A nanobody against pyridoxamine 5'-phosphate oxidase, step by step

Let's begin with an isoleucine. It sits on a strand of our target, pyridoxamine 5'-phosphate oxidase from Arsenophonus nasoniae, and offers a binder both a greasy side chain to lean on and a backbone to hydrogen bond with. The structures and outcomes we discuss are computed by a structural model, so they are plausible but unconfirmed by experiment.

Here is the target: MNHIKKLRELPVLEGTFERIDFNYIPDNPQELFIKWLNEAIQNKCRNPHAMTVSTISEDGFPDARILILKNIDNRGWHFAIKSNSRKGRQIIKNKAVTLSFYWSSMERQVKIIGEANEIKNSESRTDFQERSKESKIASIASKQSEILHSEFELNEKIKYAKKLLETDYNYVPDEWKVFAVKPISVEFWQGHQNRLHDRVKYISLDNDNWKKNRLWP

And here is the starting nanobody: QVQLVESGGGLVQAGGSLRLSCAASGRTYLIKLMGWFRQAQGKEREFVATINLSGGTTYYTNSVKGRFTISRDDATNTVYLQMNSLKPEDTAIYYCAASFFSLGSGYYRASGYIYWGQGTQVTVSS

The two are predicted to dock like this:
């Protein structure tokens, strides 16, 4: 007898969650985002700085992967990629991106629609240099998005990366780039067991001004 | 996790100087912004100074510009606040704070800082 039958039997929206107070929402969506991220950290959500980055492929299809939030400043939300990777080529051709956060234990989502712009090379180099040795080795060794033909090739690339860092511990690949996503809109979603979810959307009016709208659940 | 420990507070005469220290431990490589807030008795916590650990850019609230200097020692993961020409109005508990983000123009907002020290008392007598 098959004991696994239906996805709808998996539990969702369990618990009681704090409501959005629509009378006291920050005017700047970055302030609300940072508040929610800090709460996710304090609530011990797994990988709270991980986000889905959606890009537009050359064929016009959405493409997506998980990346790590690197920073937030006036330029927006930052992430790092190799410029010669598939996602790097897609962003260079079309800078429109969506960033999506999901903090499942709190039933919260954030969606940022915007444009990814490369920041100064000196800042991208600093970002790489701050990585762990293991992370640097993995990044240098990988021919990201290419077919790996053998375990031998992988091991040789790892050996090369280790030797490179031993001889030049400040080495940074030229293709390592940090992008900042300048937001066009930012949407916050708070789930509730009764399905009457709280939603607020910020729409950019100019550099530091935002229109806030409460959305239907 | 990151832990912040302040030191260097005390009693000083108006016009005097103190140097506060904030030693960071734990996963300090994640910190981009480290700085100082203060809270006088019966008042809300207010921004004093902060430093961006990537580029060394410093920021100050207007009432301390020219008198206070924030600096860092990366070898010891320590940030200093040199406070000169102290006034009785500078009397407060001084808190070290750290953020994962550089925050841009939002550097003065306490909500941008996730880690906080226990505070060190600074008392300036007239």
């Amino acid at each position: 007898m098959n004991h696994i039958k239906k996805l709808r039997e998996l539990p969702v929206l369990e618990g009681t969650f704090e409501r959005i107070d629509f009378n006291y929402i920050p005017d700047n969506p970055q302030e609300l985002f940072i508040k929610w991220l800090n709460e996710a950290i304090q609530n011990k959500c797994r990988n709270p700085h991980a986000m889905t980055v959606s890009t537009i492929s050359e064929d016009g299809f959405p493409d997506a992967r998980i990346l790590i939030l690197k920073n937030i400043d006036n330029r927006g939300w930052h992430f790092a990629i190799k410029s010669n990777s598939r996602k790097g080529r897609q962003i260079i051709k079309n800078k429109a991106v969506t960033l999506s956060f999901y903090w499942s234990s709190m039933e919260r989502q954030v969606k940022i629609i915007g444009e990814a712009n490369e920041i100064k090379n000196s800042e991208s180099r600093t970002d790489f240099q701050e990585r762990s040795k293991e992370s640097k080795i993995a990044s240098i060794a990988s021919k990201q998005s290419e077919i790996l033909h053998s375990e031998f090739e992988l091991n040789e690339k790892i050996k090369y990366a280790k030797k490179l860092l031993e001889t030049d511990y400040n080495y940074v690949p030229d293709e390592w780039k940090v992008f900042a996503v300048k937001p066009i809109s930012v949407e916050f979603w708070q789930g509730h067991q009764n399905r009457l979810h709280d939603r607020v959307k910020y729409i950019s009016l100019d550099n530091d001004n935002w229109k806030k709208n409460r959305l239907w659940p | 996790q990151v832990q912040l420990v302040e030191s260097g507070g005390g009693l000083v005469q108006a016009g005097g100087s103190l140097r506060l220290s904030c030693a960071a431990s734990g996963r300090t490589y994640l910190i981009k912004l480290m700085g100082w807030f203060r809270q006088a008795q019966g008042k809300e916590r207010e921004f004093v100074a902060t430093i961006n650990l990537s580029g060394g850019t410093t920021y100050y609230t207007n009432s301390v510009k020219g008198r206070f200097t924030i600096s860092r020692d990366d070898a010891t993961n320590t940030v200093y606040l040199q406070m000169n020409s102290l006034k009785p109005e500078d009397t407060a508990i001084y808190y070290c704070a750290a953020s994962f983000f550089s925050l841009g123009s939002g550097y003065y907002r306490a909500s941008g800082y996730i880690y906080w020290g226990q505070g060190t008392q600074v008392t300036v007598s007239s």

Numbering runs sequentially along each chain, with no antibody scheme, and our isoleucine is the target's I72. In the binder's CDR3 loop, F101 rests against it and L103 pairs with its backbone. The same loop reaches a target helix running through E31, I34, N38 and I41. Every mutation is in the binder, and each step builds on, and is compared with, the running best.

We first change K to H at position 32, in CDR1, and L to M at position 103. The lysine lies against target N71 and forms a salt bridge with E130, while the leucine bonds to I72. Predicted affinity falls sharply, and the model cannot place the binder reliably. Losing the positive charge may matter, but we cannot separate the mutations.

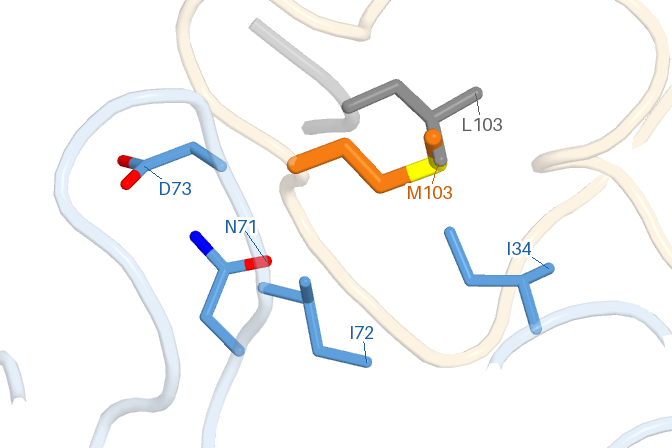
L to M at position 103 near target I34, N71, I72 and D73, with the old side chain gray, the new orange and target residues blue. Each close-up shows one of several predicted models, with close polar atoms joined by dashes; the text counts only contacts that most of the models share.

Next come G to L at position 104, S to D at 105 and R to N at 109. The glycine grazes target I72 to N74, the serine hydrogen bonds to N74, and the arginine pairs with E31. This ranks far worse, with no dependable pose. Adding negative charge and removing positive charge probably suits this acidic neighborhood poorly.

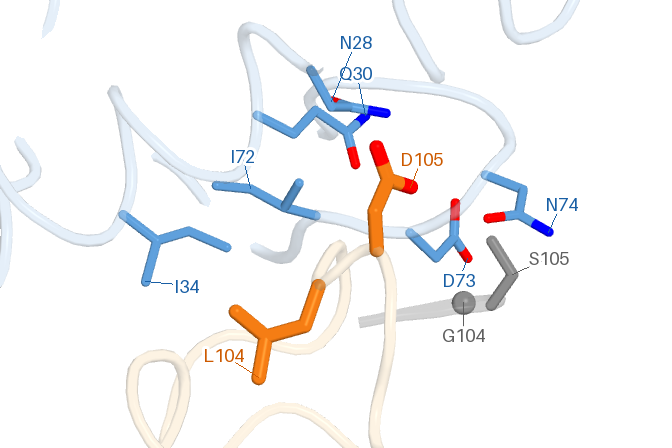
S to D at 105 and G to L at 104, overlaid on the earlier pose, near target Q30, I72, D73 and N74.

Now we try L to P at position 103 and I to G at 114. The leucine bonds to target I72, and the isoleucine rests on N38 and I41. The result is a much poorer predicted binder whose placement is uncertain. Proline has no backbone hydrogen to donate and glycine no side chain to pack, so either could be responsible.

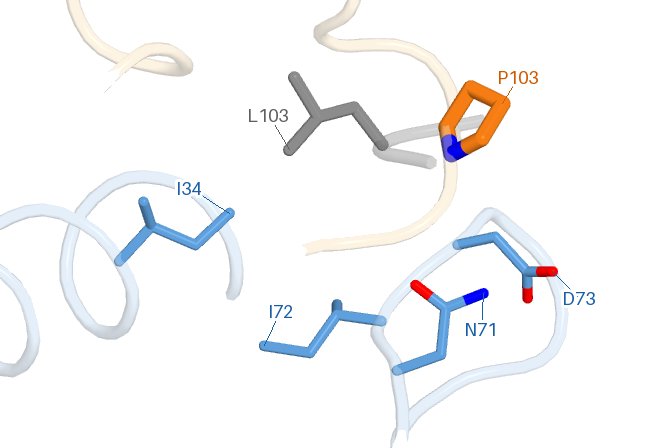
L to P at 103, overlaid on the earlier pose, near target I34, N71, I72 and D73.

Take K to R at position 32, where lysine meets target N71 and E130, with G to I at 112, where glycine only brushes I34. The ranking is essentially unchanged, so we keep the starting design. Binder I112 packs against target I34 and its backbone bonds to N38, but the E130 bridge goes, as do binder S102's bonds to target N71. Gains and losses may cancel.

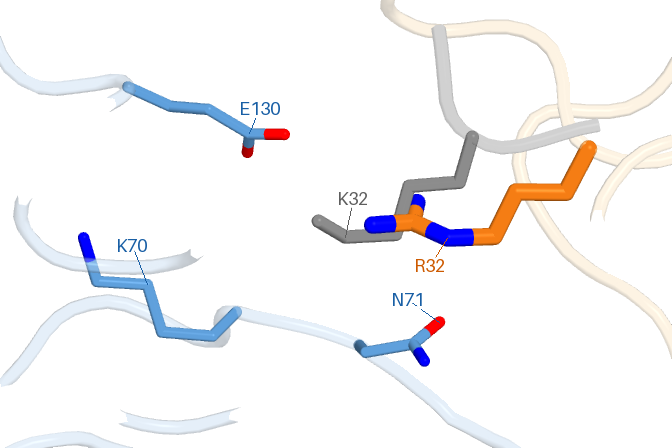
K to R at 32 near target K70, N71 and E130.

Then we change F to V at position 101 and R to K at 109. The phenylalanine touches target I34, L37, L69, N71 and I72, and the arginine bridges to E31. Predicted affinity rises, and this becomes the running best. The valine keeps target I34, N71 and I72, the lysine keeps the bridge, and binder S102 gains a backbone bond with target I72. Perhaps the smaller side chain lets the loop settle against the strand, though the lysine may contribute too.

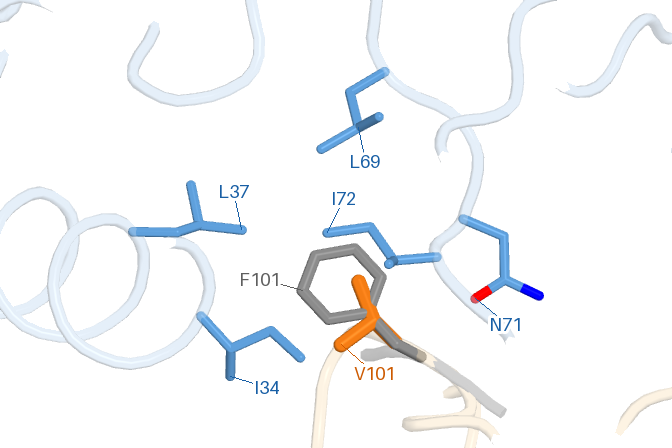
F to V at 101 near target I34, L37, L69, N71 and I72.

Our next step is S to R at position 54, in CDR2, with G to L at 106 and S to T at 111. The first serine skims target T126 and E130, the glycine has no lasting contact, and the second serine skims N38. This ranks better, and all three carry forward. The arginine takes over the bridge to target E130 from binder K32, the leucine covers target Q30 and E31, and the threonine's backbone bonds to N38. Both charge pairing and added packing plausibly help.

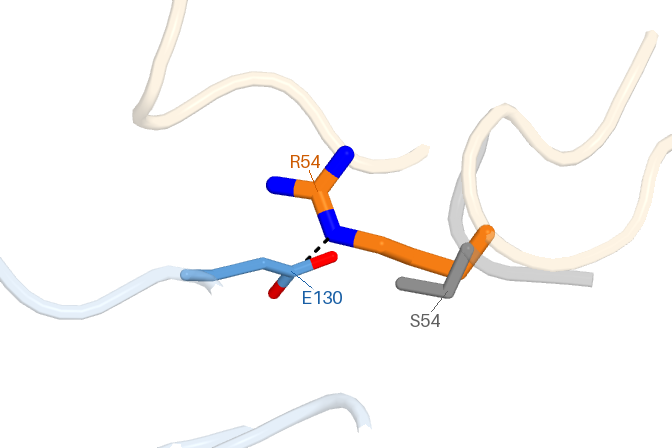
S to R at 54 near target E130.

Consider Y to S at position 29, G to M at 112 and I to A at 114. The tyrosine, in CDR1, has no regular partner, the glycine grazes target I34 and N38, and the isoleucine lies on N38, I41 and Q42. We get a better predicted binder, our new running best. The alanine gives up most of its contact, while the methionine lies across target E31 and I34 and bonds through its backbone to N38. Its flexible chain may fit the helix well, although it is not tested alone.

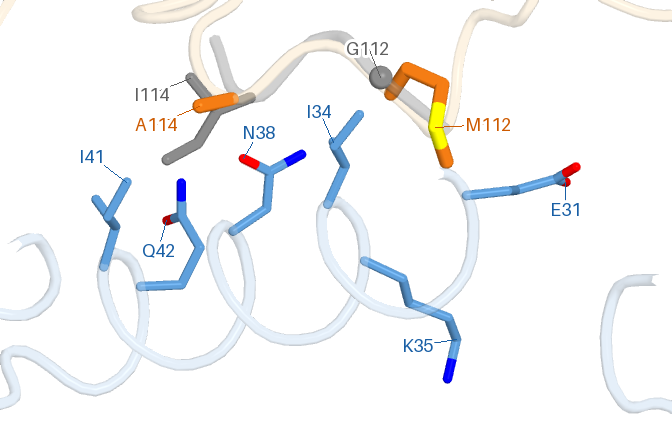
G to M at 112 and I to A at 114 near target E31, I34, N38, I41 and Q42.

From there we change G to D at position 55, which has no stable contact, and M to F at 112, on target E31, I34 and N38. The pair is expected to hurt badly. The phenylalanine keeps the methionine's partners, and only binder L106's contact with target Q30 disappears, which hardly explains so large a drop.

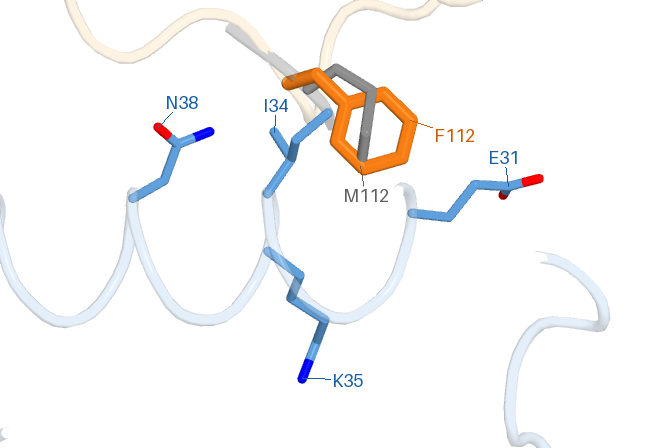
M to F at 112 near target E31, I34, K35 and N38.

Next are V to F at position 101, Y to I at 107 and M to F at 112. The valine touches target I34, N71 and I72, the tyrosine nothing consistently, and the methionine the helix. Predicted affinity falls steeply. The ring at 112 loses target E31, and despite gains elsewhere, binder K32 loses target K70 and N71. Two rings beside target I34 may shift the loop.

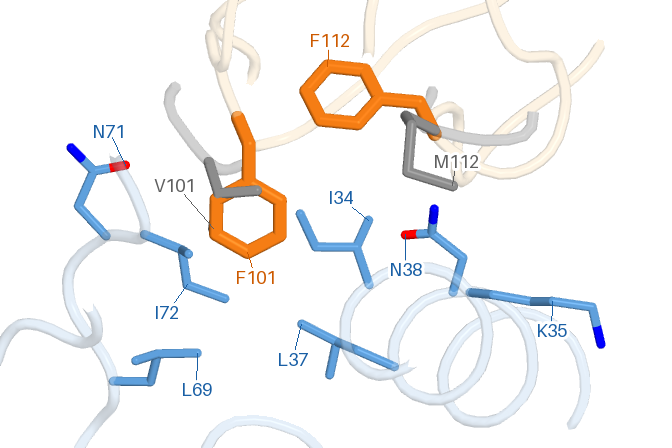
V to F at 101 and M to F at 112 near target I34, L37, N38, N71 and I72.

Now take R to N at position 54, S to R at 99 and M to G at 112. In the running best, the arginine bridges to both target D127 and E130, the serine has no steady partner, and the methionine covers E31 and I34. This ranks far worse, and no reliable pose emerges. Removing both the charge pairing and the packing is a likely cause.

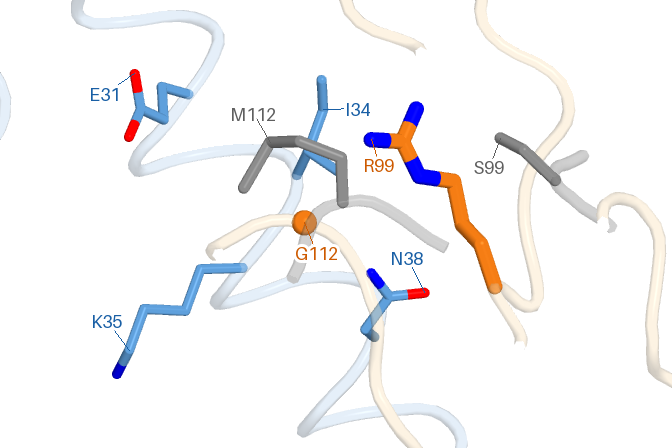
M to G at 112 and S to R at 99, with target E31, I34, K35 and N38.

We then pair S to A at position 99, outside the steady contacts, with M to F at 112, on the target helix. It is a far poorer predicted binder. Position 112 keeps its partners, but binder R54 loses target D127, and binder S102 its backbone bond with target I72. Suspicion falls on the recurring phenylalanine, whose rigid ring may disturb contacts further away.

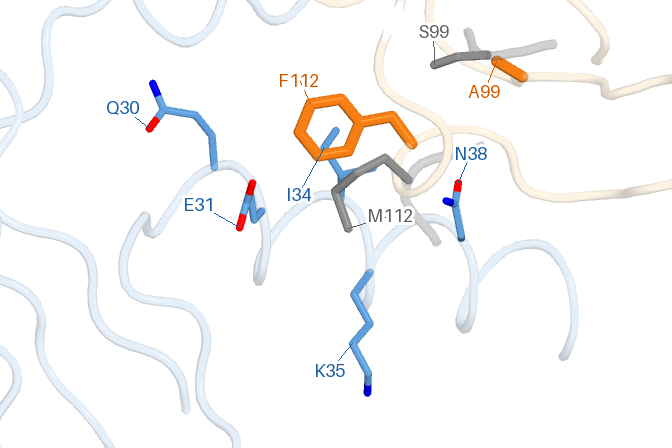
M to F at 112 and S to A at 99, with target Q30, E31, I34, K35 and N38.

Another step combines G to D at position 55, V to F at 101 and M to F at 112. The glycine has no fixed partner, while the valine and methionine share target I34. Predicted affinity falls a long way. Contacts shift just as they did with both rings before, suggesting that the rings matter more than the aspartate.

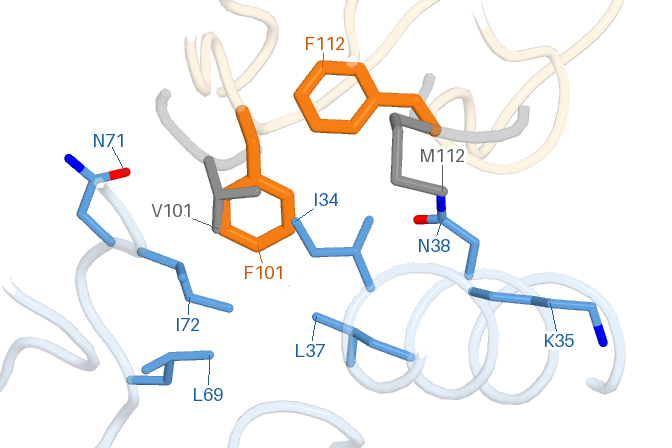
V to F at 101 and M to F at 112 near target I34, L37, N38, N71 and I72.

Let's try R to Y at position 54 and S to A at 102. The arginine pairs with target D127 and E130, and the serine hydrogen bonds to N71 and I72. The design ranks much worse. Neither new residue holds on to the target, presumably because tyrosine lacks the charge and alanine the hydroxyl.

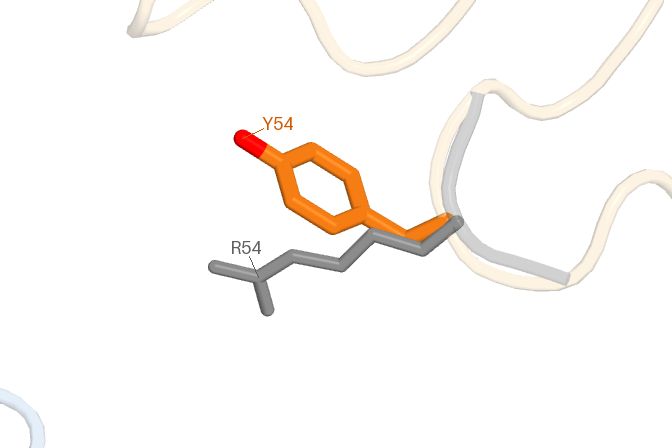
R to Y at 54, with the old binder overlaid on the new pose and no target residue near enough to draw.

Here we make just V to F at position 101 and M to F at 112, replacing the valine on target I34, N71 and I72 and the methionine on E31 and I34. This is expected to hurt greatly. Again binder K32 loses target K70 and N71, and binder R54 its packing on target D127. So the two rings suffice, without any mutation at 55 or 107.

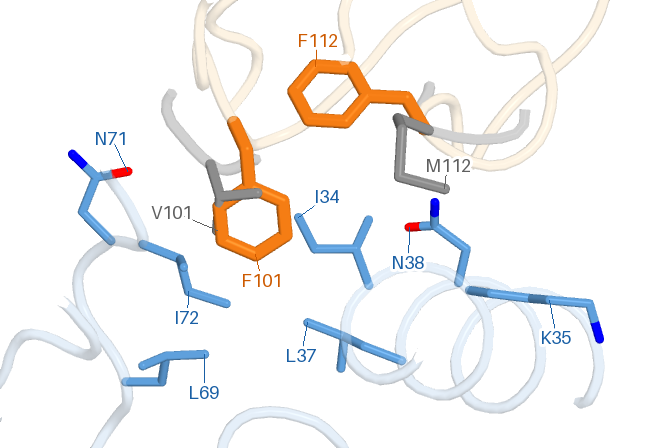
V to F at 101 and M to F at 112 near target I34, L37, N38, N71 and I72.

We turn to L to I at position 103, M to N at 112 and Y to T at 113. The leucine meets target I34 and I72, the methionine E31, I34 and N38, and the tyrosine brushes N38. Predicted affinity falls heavily, leaving no trustworthy pose. Branching near the backbone may hinder strand pairing, and polar asparagine is probably a poor partner for target I34.

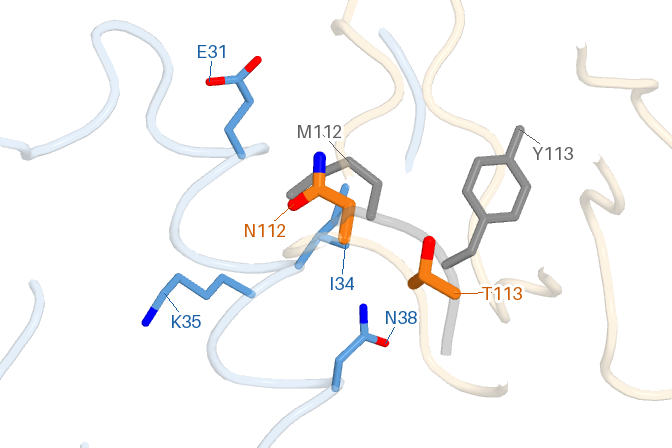
M to N at 112 and Y to T at 113 near target E31, I34, K35 and N38.

Now consider R to K at position 54, F to V at 100 and G to A at 104. The arginine bridges to target D127 and E130, the phenylalanine rests on I41, and the glycine skims I72 to N74. This ranks worse. The lysine reaches only E130, the valine makes glancing contacts, and binder S105 loses its bonds to target N74. Shorter reach and a less pliable turn could each contribute.

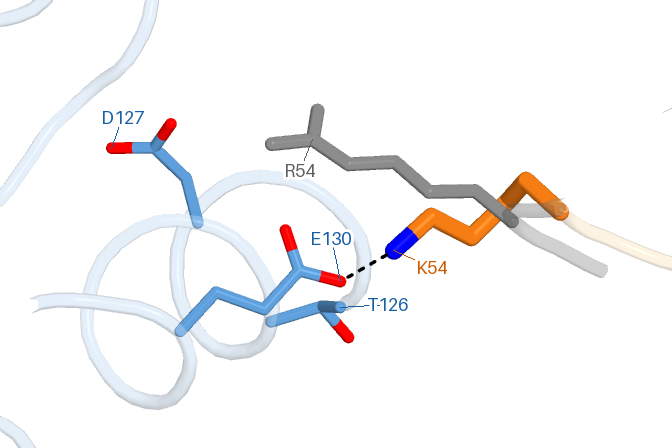
R to K at 54 near target T126, D127 and E130.

The best design overall comes from the seventh step and carries the mutations of steps five, six and seven. It ranks far better than the start, and its interface is predicted with confidence.

Here is its sequence: QVQLVESGGGLVQAGGSLRLSCAASGRTSLIKLMGWFRQAQGKEREFVATINLRGGTTYYTNSVKGRFTISRDDATNTVYLQMNSLKPEDTAIYYCAASFVSLGSLYYKATMYAYWGQGTQVTVSS

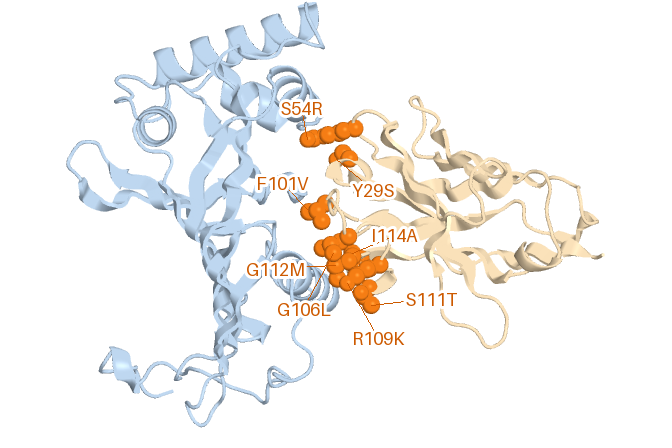
The final complex, with the target pale blue, the binder pale orange and side chains that differ from the start as orange spheres.

So what does this target want? Since mutations come in groups, individual preferences remain inferences. Along the target strand, the predictions favor binder S102 and L103 pairing with the backbone of target I72, a compact valine at 101, and G104 and S105 leading to target N74. Against the helix, they favor nonpolar side chains: phenylalanine at 100 on target I41, leucine at 106 on Q30 and E31, and flexible methionine at 112 on E31 and I34. They also favor positive charges facing the target's acids, with arginine at 54 for D127 and E130 and lysine at 109 for E31, while lysine at 32 meets target K70 and N71.

The predictions disfavor designs with phenylalanine at 112, with or without another at 101, as well as those that swap that methionine for glycine or asparagine, replace the arginine at 54, or disturb the binder's stretch from 102 to 105.